Client: This site mixes aromatic rings with long, charged side chains, so a binder must cover greasy surface without stranding a charge. The target is a nuclear transport factor 2 family protein from an unclassified Pseudoxanthomonas.

Target sequence: MNFHVPLLSAMLCLPMVCLAEEAADPVTAASPTVSPAELKASIRARSQAVFDAAFETCNLVALRALVADDMEFYHDKGGVVARSGSEFVGAIEKRCTGQKAPDSYRSRRELVESSQEVYPIPGYGAMEVGTHHFYERRGDGPESLAGVAKFSHVWQQVNGEWKLSRVMSYAHGPAP

Starting nanobody, numbered sequentially along the chain like the target: EVQLVESGGGLVQAGGSLRLSCVASGIDISNDIMAWYRQPPGNERDWVATIKDDSTSYADSVKGRFTVSRDNAKNTLYLQMNSLEPEDTATYYCWDSKNLIWGQGTLVTVSS

Folding the sequences together gives this model.
Amino acid sequence: MNFHVPLLSAMLCLPMVCLAEEAADPVTAASPTVSPAELKASIRARSQAVFDAAFETCNLVALRALVADDMEFYHDKGGVVARSGSEFVGAIEKRCTGQKAPDSYRSRRELVESSQEVYPIPGYGAMEVGTHHFYERRGDGPESLAGVAKFSHVWQQVNGEWKLSRVMSYAHGPAP
Amino acid sequence: EVQLVESGGGLVQAGGSLRLSCVASGIDISNDIMAWYRQPPGNERDWVATIKDDSTSYADSVKGRFTVSRDNAKNTLYLQMNSLEPEDTATYYCWDSKNLIWGQGTLVTVSS
């Protein structure tokens, strides 16, 4: 009885073409258009969430939700660290297990914010490059700068959520 | 070129001792957080011990039986394992936390 004859039946010698037009709106839920400054801020916040989960809180559930299923991590000293999101979270879990003792050494990662550059990858997500510092501390003691590296991250946007898809960490050196 | 190489594994009877070595090449491990992990057959890799400078920490299952140490002049990490139990059977891996480098492992088998 409805006034709107189904759009599904109204069209087209090619049923798929008609249905494709009706599905033309999936982008509005998952892929907002943002300015370069907004993109950079979004990626910085998401990157901070990943490294907080991996280093500060060891929240493996949160971490798993922040990385892509097919995530890969390449390291200029450690080689291929992970070939999937599950392998990456497993590697972080192993580090976190070694930090359980109250007086164990812990690491923290800090982005050098002025070094961050973010570029869109059309149809996929974004690329992030920059420099980060690694700090070490024993238990709750004072931190010391232990290392410096450059990085490149590929971020995938999936249903409006940013997921870390590729990590290249390189030019690792000691504290200056 | 950059690598960690473990050695000293083998077959030992319960109650026995072994000393594992991990020699680093292509990197200087003197100031790194270094660790031993082990992977029992059919299981995940588990943390055993960590050392940074003179500070050490151990998994509860090995405290009092295992001792991690290093010789910076030889760029080498050690694991002294005493009072070995069949549950200590595993491949033992050395790990450099700073550089994310694993050794290839050395097999320790503890027979009852």
């Amino acid at each position: 009885m409805n006034f709107h004859v189904p759009l599904l039946s109204a069209m087209l010698c090619l049923p798929m073409v008609c249905l494709a037009e009706e599905a033309a709106d999936p982008v509005t839920a998952a892929s907002p258009t943002v300015s370069p400054a907004e993109l950079k801020a979004s990626i910085r916040a998401r990157s901070q969430a990943v490294f907080d989960a991996a280093f500060e809180t060891c929240n493996l559930v949160a971490l798993r939700a922040l990385v892509a299923d097919d995530m890969e991590f390449y390291h200029d000293k450690g080689g291929v660290v992970a070939r999937s999101g599950s392998e990456f979270v497993g590697a972080i879990e192993k580090r976190c297990t070694g930090q359980k003792a109250p007086d164990s050494y812990r690491s923290r990662r800090e982005l050098v914010e002025s070094s961050q550059e973010v570029y869109p990858i059309p149809g996929y997500g974004a690329m992030e490059v920059g420099t980060h510092h690694f700090y070490e501390r024993r238990g709750d003691g004072p931190e010391s700068l232990a290392g410096v590296a450059k990085f490149s991250h590929v971020w995938q946007q999936v249903n409006g959520e940013w997921k870390l898809s590729r990590v290249m960490s390189y030019a690792h050196g000691p504290a200056p | 070129e950059v690598q960690l190489v473990e050695s000293g594994g083998g077959l030992v009877q319960a109650g026995g001792s072994l000393r594992l070595s991990c020699v680093a090449s292509g990197i200087d491990i003197s100031n790194d957080i270094m660790a031993w992990y082990r992977q029992p057959p059919g299981n995940e890799r588990d943390w055993v011990a960590t050392i940074k400078d003179d500070s050490t920490s151990y998994a509860d299952s090995v405290k009092g039986r295992f001792t991690v140490s290093r010789d910076n002049a030889k760029n080498t990490l050690y694991l002294q394992m005493n009072s070995l139990e069949p549950e200590d059977t595993a491949t033992y891996y050395c790990w450099d936390s700073k550089n994310l480098i694993w050794g290839q492992g050395t097999l320790v088998t503890v027979s009852s």

Consultant: Every structure and outcome here comes from prediction, and none is measured. Each variant is built on, and compared with, the best design so far, which I call the baseline.

Client: In CDR2, the binder's Lys52 rests against target Tyr105 and forms a salt bridge with Glu136. How does tryptophan in place of Lys52 fare?

Consultant: It is predicted to fare far worse. No reliable pose emerges, so I can only infer that a bulky, neutral ring suits this spot less than a slender, charged chain.

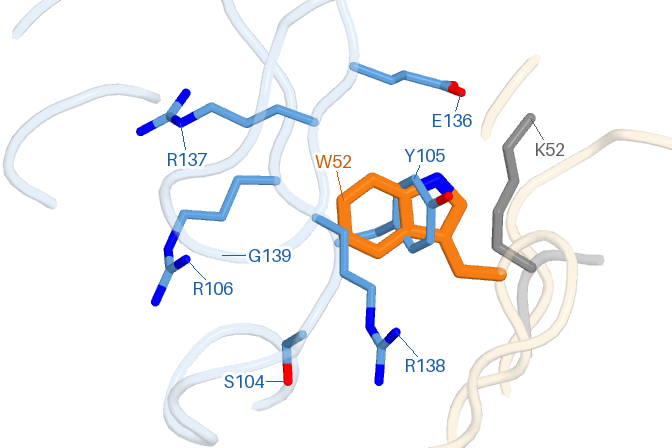
Tryptophan (orange) in place of Lys52 (gray), overlaid on the baseline pose, with target residues including Tyr105 and Glu136 in blue. These views use one predicted model apiece and draw its polar contacts as dashes; the description keeps to bonds found in a majority of the models.

Client: In CDR3, Ile101 lies against target Lys77. Would you expect aspartate in place of Ile101 to help?

Consultant: No, it should hinder engagement severely, and the model finds no convincing pose. Pairing opposite charges sounds attractive, but isoleucine may be using the lysine's hydrocarbon stem, which aspartate covers poorly.

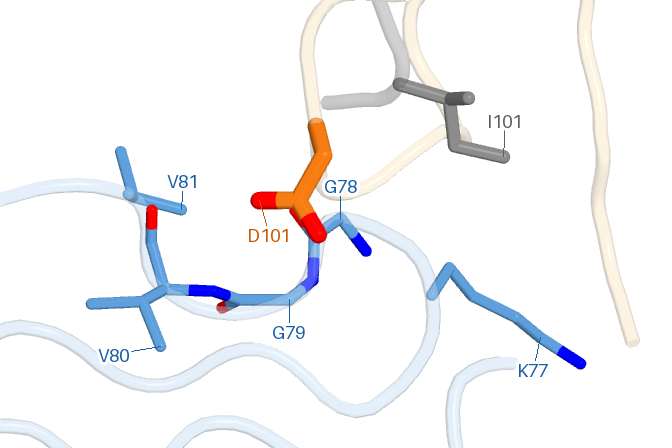
Aspartate in place of Ile101, overlaid on the baseline pose near target Lys77, Gly78 and Val81.

Client: At that same contact, what happens to affinity with glutamine in place of Ile101?

Consultant: Predicted affinity falls sharply, again without a dependable pose. Since a neutral polar group also fails, the position probably needs a hydrophobic side chain.

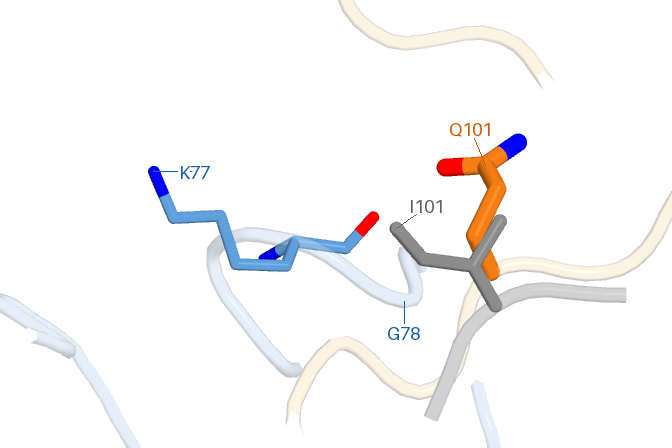
Glutamine in place of Ile101, overlaid on the baseline pose near target Lys77 and Gly78.

Client: Ser97 in CDR3 only grazes target Ser107. How does leucine in place of Ser97 change affinity?

Consultant: It lowers predicted affinity. Leucine reaches target Arg95, but its nonpolar tip may be ill suited to these polar surroundings.

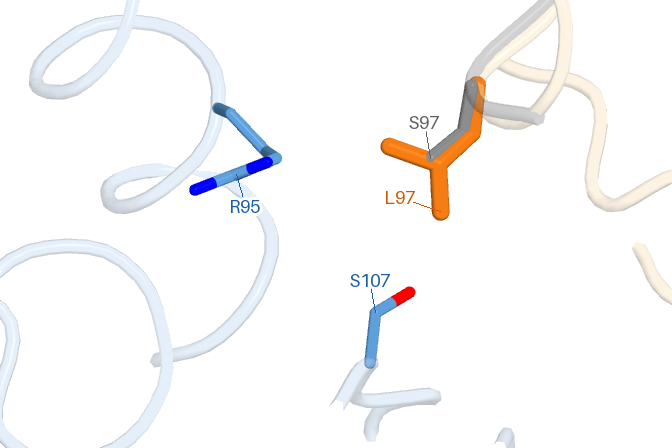
Leucine in place of Ser97, with target Arg95 and Ser107.

Client: What would glutamine in place of Ser97, beside target Ser107, do to binding strength?

Consultant: I expect it to strengthen binding, and this variant becomes the baseline. Glutamine meets target Arg95 as leucine does, but also hydrogen-bonds to Ser107. Reach combined with a polar tip is the likely advantage.

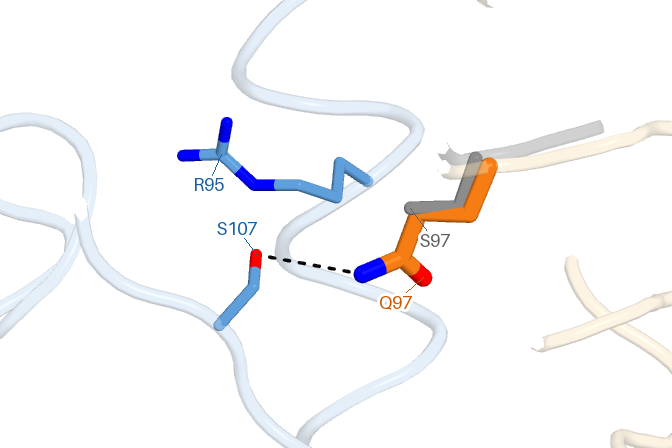
Glutamine in place of Ser97, with target Arg95 and Ser107.

Client: Back at the contact with target Tyr105 and Glu136, how does serine in place of Lys52 fare?

Consultant: Far worse in the prediction, which cannot place the binder with confidence. Serine is presumably too short to reproduce lysine's contacts, and it lacks the charge.

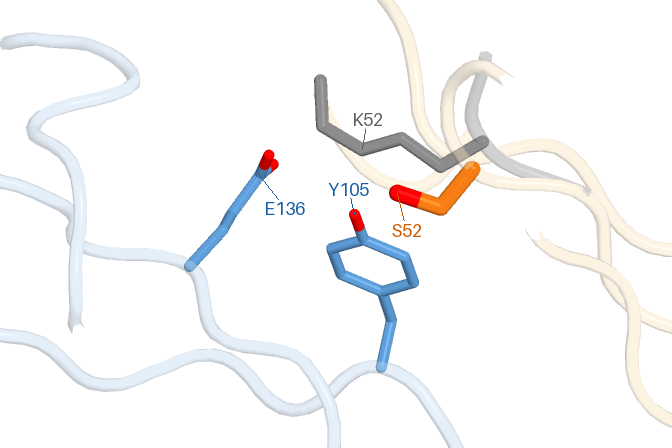
Serine in place of Lys52, overlaid on the baseline pose near target Tyr105 and Glu136.

Client: Would arginine in place of Lys52 help engage those two target residues?

Consultant: No, it should hinder binding, though less than serine or tryptophan. Both the packing and the salt bridge survive, so the contacts do not explain the loss. Shape may matter as well as charge.

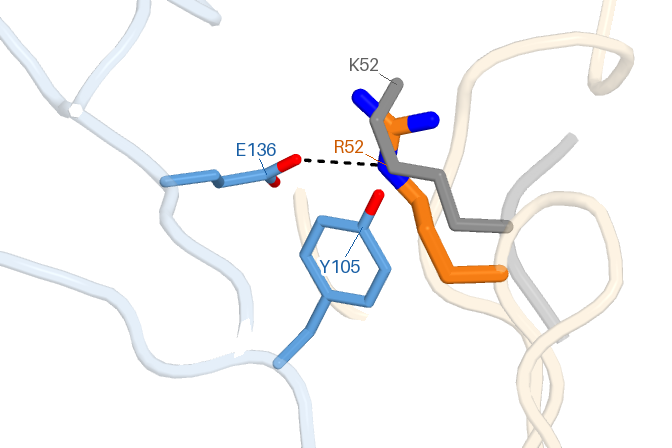
Arginine in place of Lys52, with target Tyr105 and Glu136.

Client: In CDR3, Asn99 touches target Lys77 and shares a backbone hydrogen bond with Gly78, while Leu100 sits on target Phe73 and His75. What happens with tyrosine in place of Asn99 and aspartate in place of Leu100?

Consultant: Computed affinity falls steeply, and the pose shifts. Tyr99 meets target Lys77 and His172, with a backbone bond to His75 instead of Gly78. Asp100 leaves both rings and merely brushes target Arg95. Lost hydrophobic packing is a plausible cause, but this variant cannot separate the mutations.

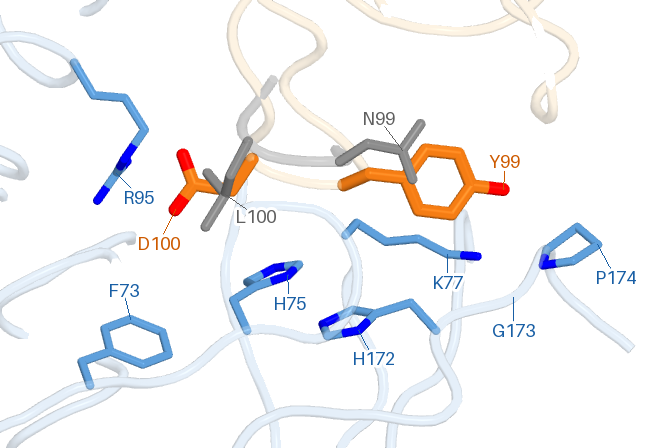
Tyrosine in place of Asn99 and aspartate in place of Leu100, with target Phe73, His75, Lys77, Arg95 and His172.

Client: How does phenylalanine in place of Asn99 alone, beside target Lys77 and Gly78, change affinity?

Consultant: It lowers modelled affinity. Both contacts persist, the ring adds target His172, and binder Lys98 bonds to the backbone of target Ala146. Those gains leave the decline unexplained.

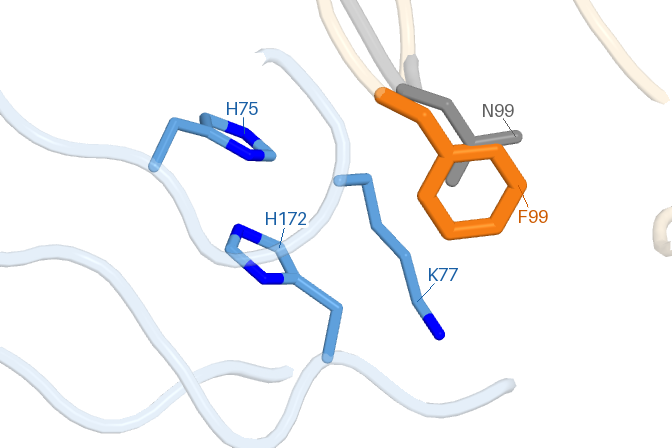
Phenylalanine in place of Asn99, with target His75, Lys77 and His172.

Client: Binder Leu100 covers target Phe73 and His75, and Ile101 meets target Lys77. What would aspartate in place of Leu100 with valine in place of Ile101 do?

Consultant: Binding is predicted to weaken greatly, with no trustworthy pose. Both Asp100 variants do badly, suggesting that charge is unwelcome on those rings, although neither isolates that mutation.

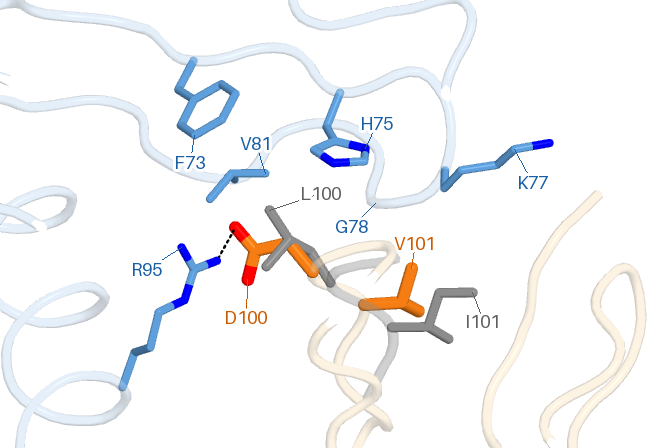
Aspartate in place of Leu100 and valine in place of Ile101, with target Phe73, His75 and Lys77.

Client: On those same target rings, how does tryptophan in place of Leu100 fare?

Consultant: It is predicted to fare better and joins Gln97 in the baseline. Tryptophan keeps target Phe73 and His75 and extends to Val81, Ala91 and Ile92. Its broad ring probably covers this largely hydrophobic patch more fully.

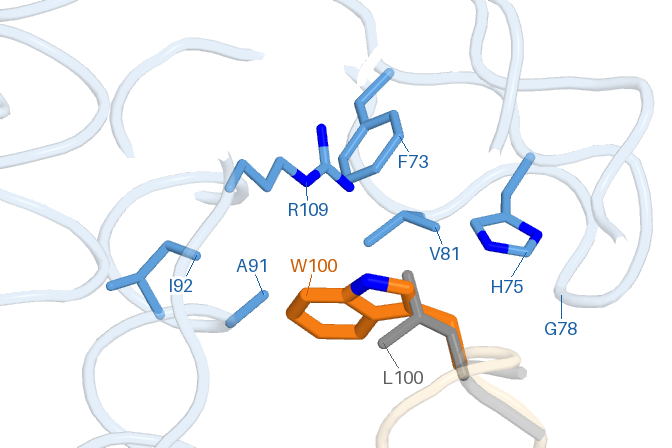
Tryptophan in place of Leu100, with target Phe73, His75, Val81, Ala91 and Ile92.

Client: Ser55 in CDR2 touches target Tyr105 and hydrogen-bonds to Arg138, while Trp95 in CDR3 leans on target Arg95. Would tyrosine in place of Ser55 with glutamine in place of Trp95 help?

Consultant: Yes, the pair should help, and both enter the baseline. Tyr55 gives up the hydrogen bond but lies against target Asp103, Tyr105 and Arg138, while Gln95 scarcely reaches target Arg95.

Elsewhere, target Lys94 gains a salt bridge with binder Asp46, losing its hydrogen bond to binder Tyr37 and its contact with Arg45. Binder Gln97 and Lys98 gain hydrogen bonds to target Arg95 and Ala146 respectively, and binder Lys52 loses its salt bridge. Broader aromatic packing may contribute, but neither mutation can be credited alone.

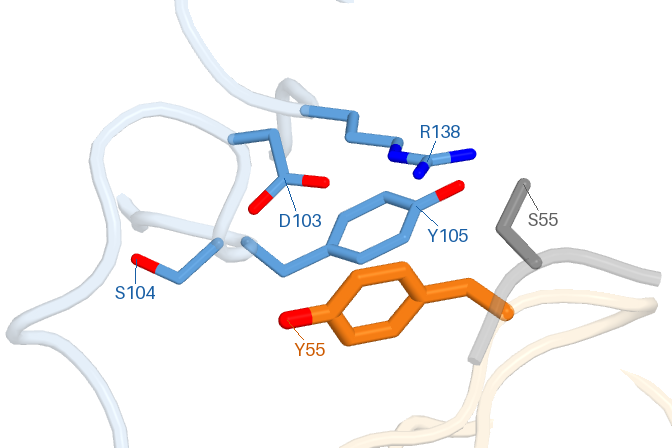
Tyrosine in place of Ser55, with target Asp103, Tyr105 and Arg138.

Client: Asp53 in CDR2 just skims target Tyr105, while Tyr55 makes the contacts you describe. What happens with glutamate in place of Asp53 and histidine in place of Tyr55?

Consultant: Predicted affinity falls. Glu53 stays marginal, and His55 hydrogen-bonds to target Arg138 but loses Asp103. The binder regains its Lys52 salt bridge and loses that of Asp46. The smaller ring may cover this surface less well.

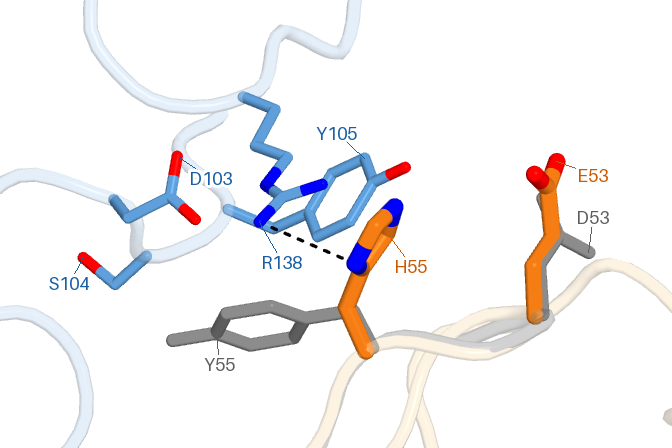
Glutamate in place of Asp53 and histidine in place of Tyr55, with target Asp103, Tyr105 and Arg138.

Client: How does glutamate in place of Asp53 alone, at the edge of target Tyr105, change affinity?

Consultant: It leaves predicted affinity about unchanged, so the baseline keeps Asp53. The contact remains faint, although binder Lys52 regains its bridge to target Glu136. That points to histidine as the likely liability in the previous pair.

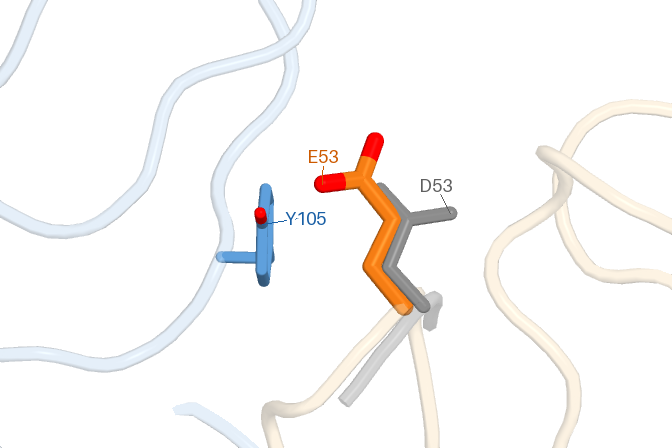
Glutamate in place of Asp53, with target Tyr105.

Client: Ile33 in CDR1 nestles against target Tyr105 and Glu136. What would phenylalanine in place of Ile33 do to binding?

Consultant: I expect it to weaken binding greatly. The ring keeps target Tyr105 but loses Glu136, and binder Asp46 loses its salt bridge. A compact, branched side chain probably fits here better.

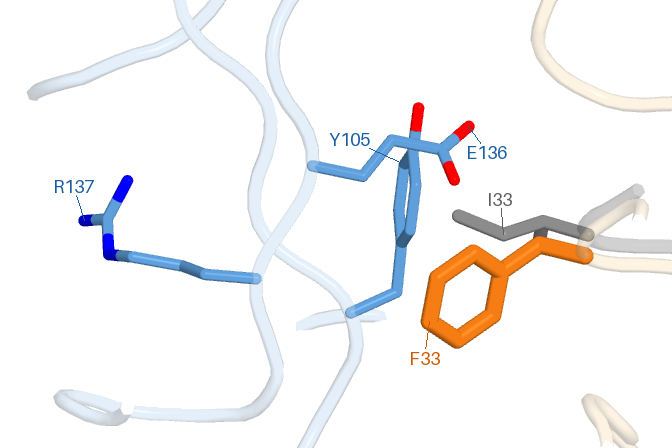
Phenylalanine in place of Ile33, with target Tyr105, Glu136 and Arg137.

Client: Binder Asp53 hardly meets target Tyr105, whereas Trp100 now spans target Phe73, His75, Val81, Ile92 and Arg95. How does leucine in place of Asp53 with glutamine in place of Trp100 fare?

Consultant: It is predicted to fare far worse, in a different pose. Leu53 makes no consistent contact, and Gln100 retains only target Arg95. Losing the large ring is the likelier cause, though leucine's share is unknown.

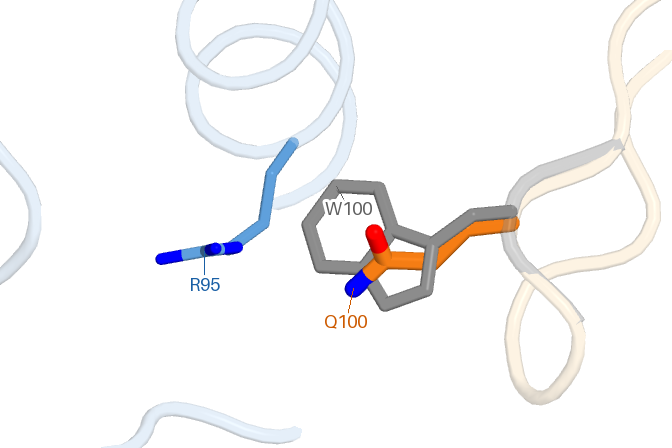
Glutamine in place of Trp100 near target Arg95, with the baseline binder overlaid on the variant's pose.

Client: Which design comes out best overall?

Consultant: The one carrying Tyr55, Gln95, Gln97 and Trp100. It is predicted to bind far better than the starting nanobody, and its interface is modelled with confidence.

Final sequence: EVQLVESGGGLVQAGGSLRLSCVASGIDISNDIMAWYRQPPGNERDWVATIKDDYTSYADSVKGRFTVSRDNAKNTLYLQMNSLEPEDTATYYCQDQKNWIWGQGTLVTVSS

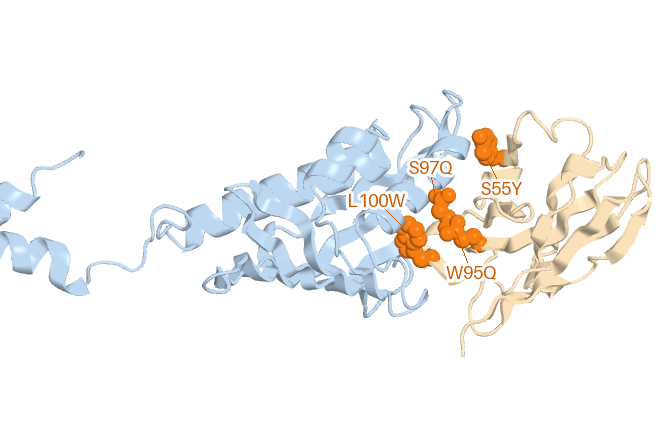
The whole final complex, with the target pale blue, the binder pale orange and the mutated side chains as orange spheres.

Client: So what does this target want from a binder?

Consultant: The predictions favor two areas of packing. In one, binder Trp100 covers the target's Phe73, His75, Val81 and Ile92, flanked by hydrophobic Ile101 on target Lys77 and by Asn99, whose backbone bonds to target Gly78. In the other, the binder's branched Ile33, slender Lys52 and aromatic Tyr55 gather around target Tyr105. Position 97 does best with glutamine's reach and polar tip beside target Arg95, and the binder's framework adds Tyr37, Asp46 and Trp47 along the target helix.

The predictions argue against polar replacements at binder positions 100 and 101, aromatic rings at 33, 52 and 99, and shortening Lys52. They also show that an extra contact or salt bridge does not by itself make a better design.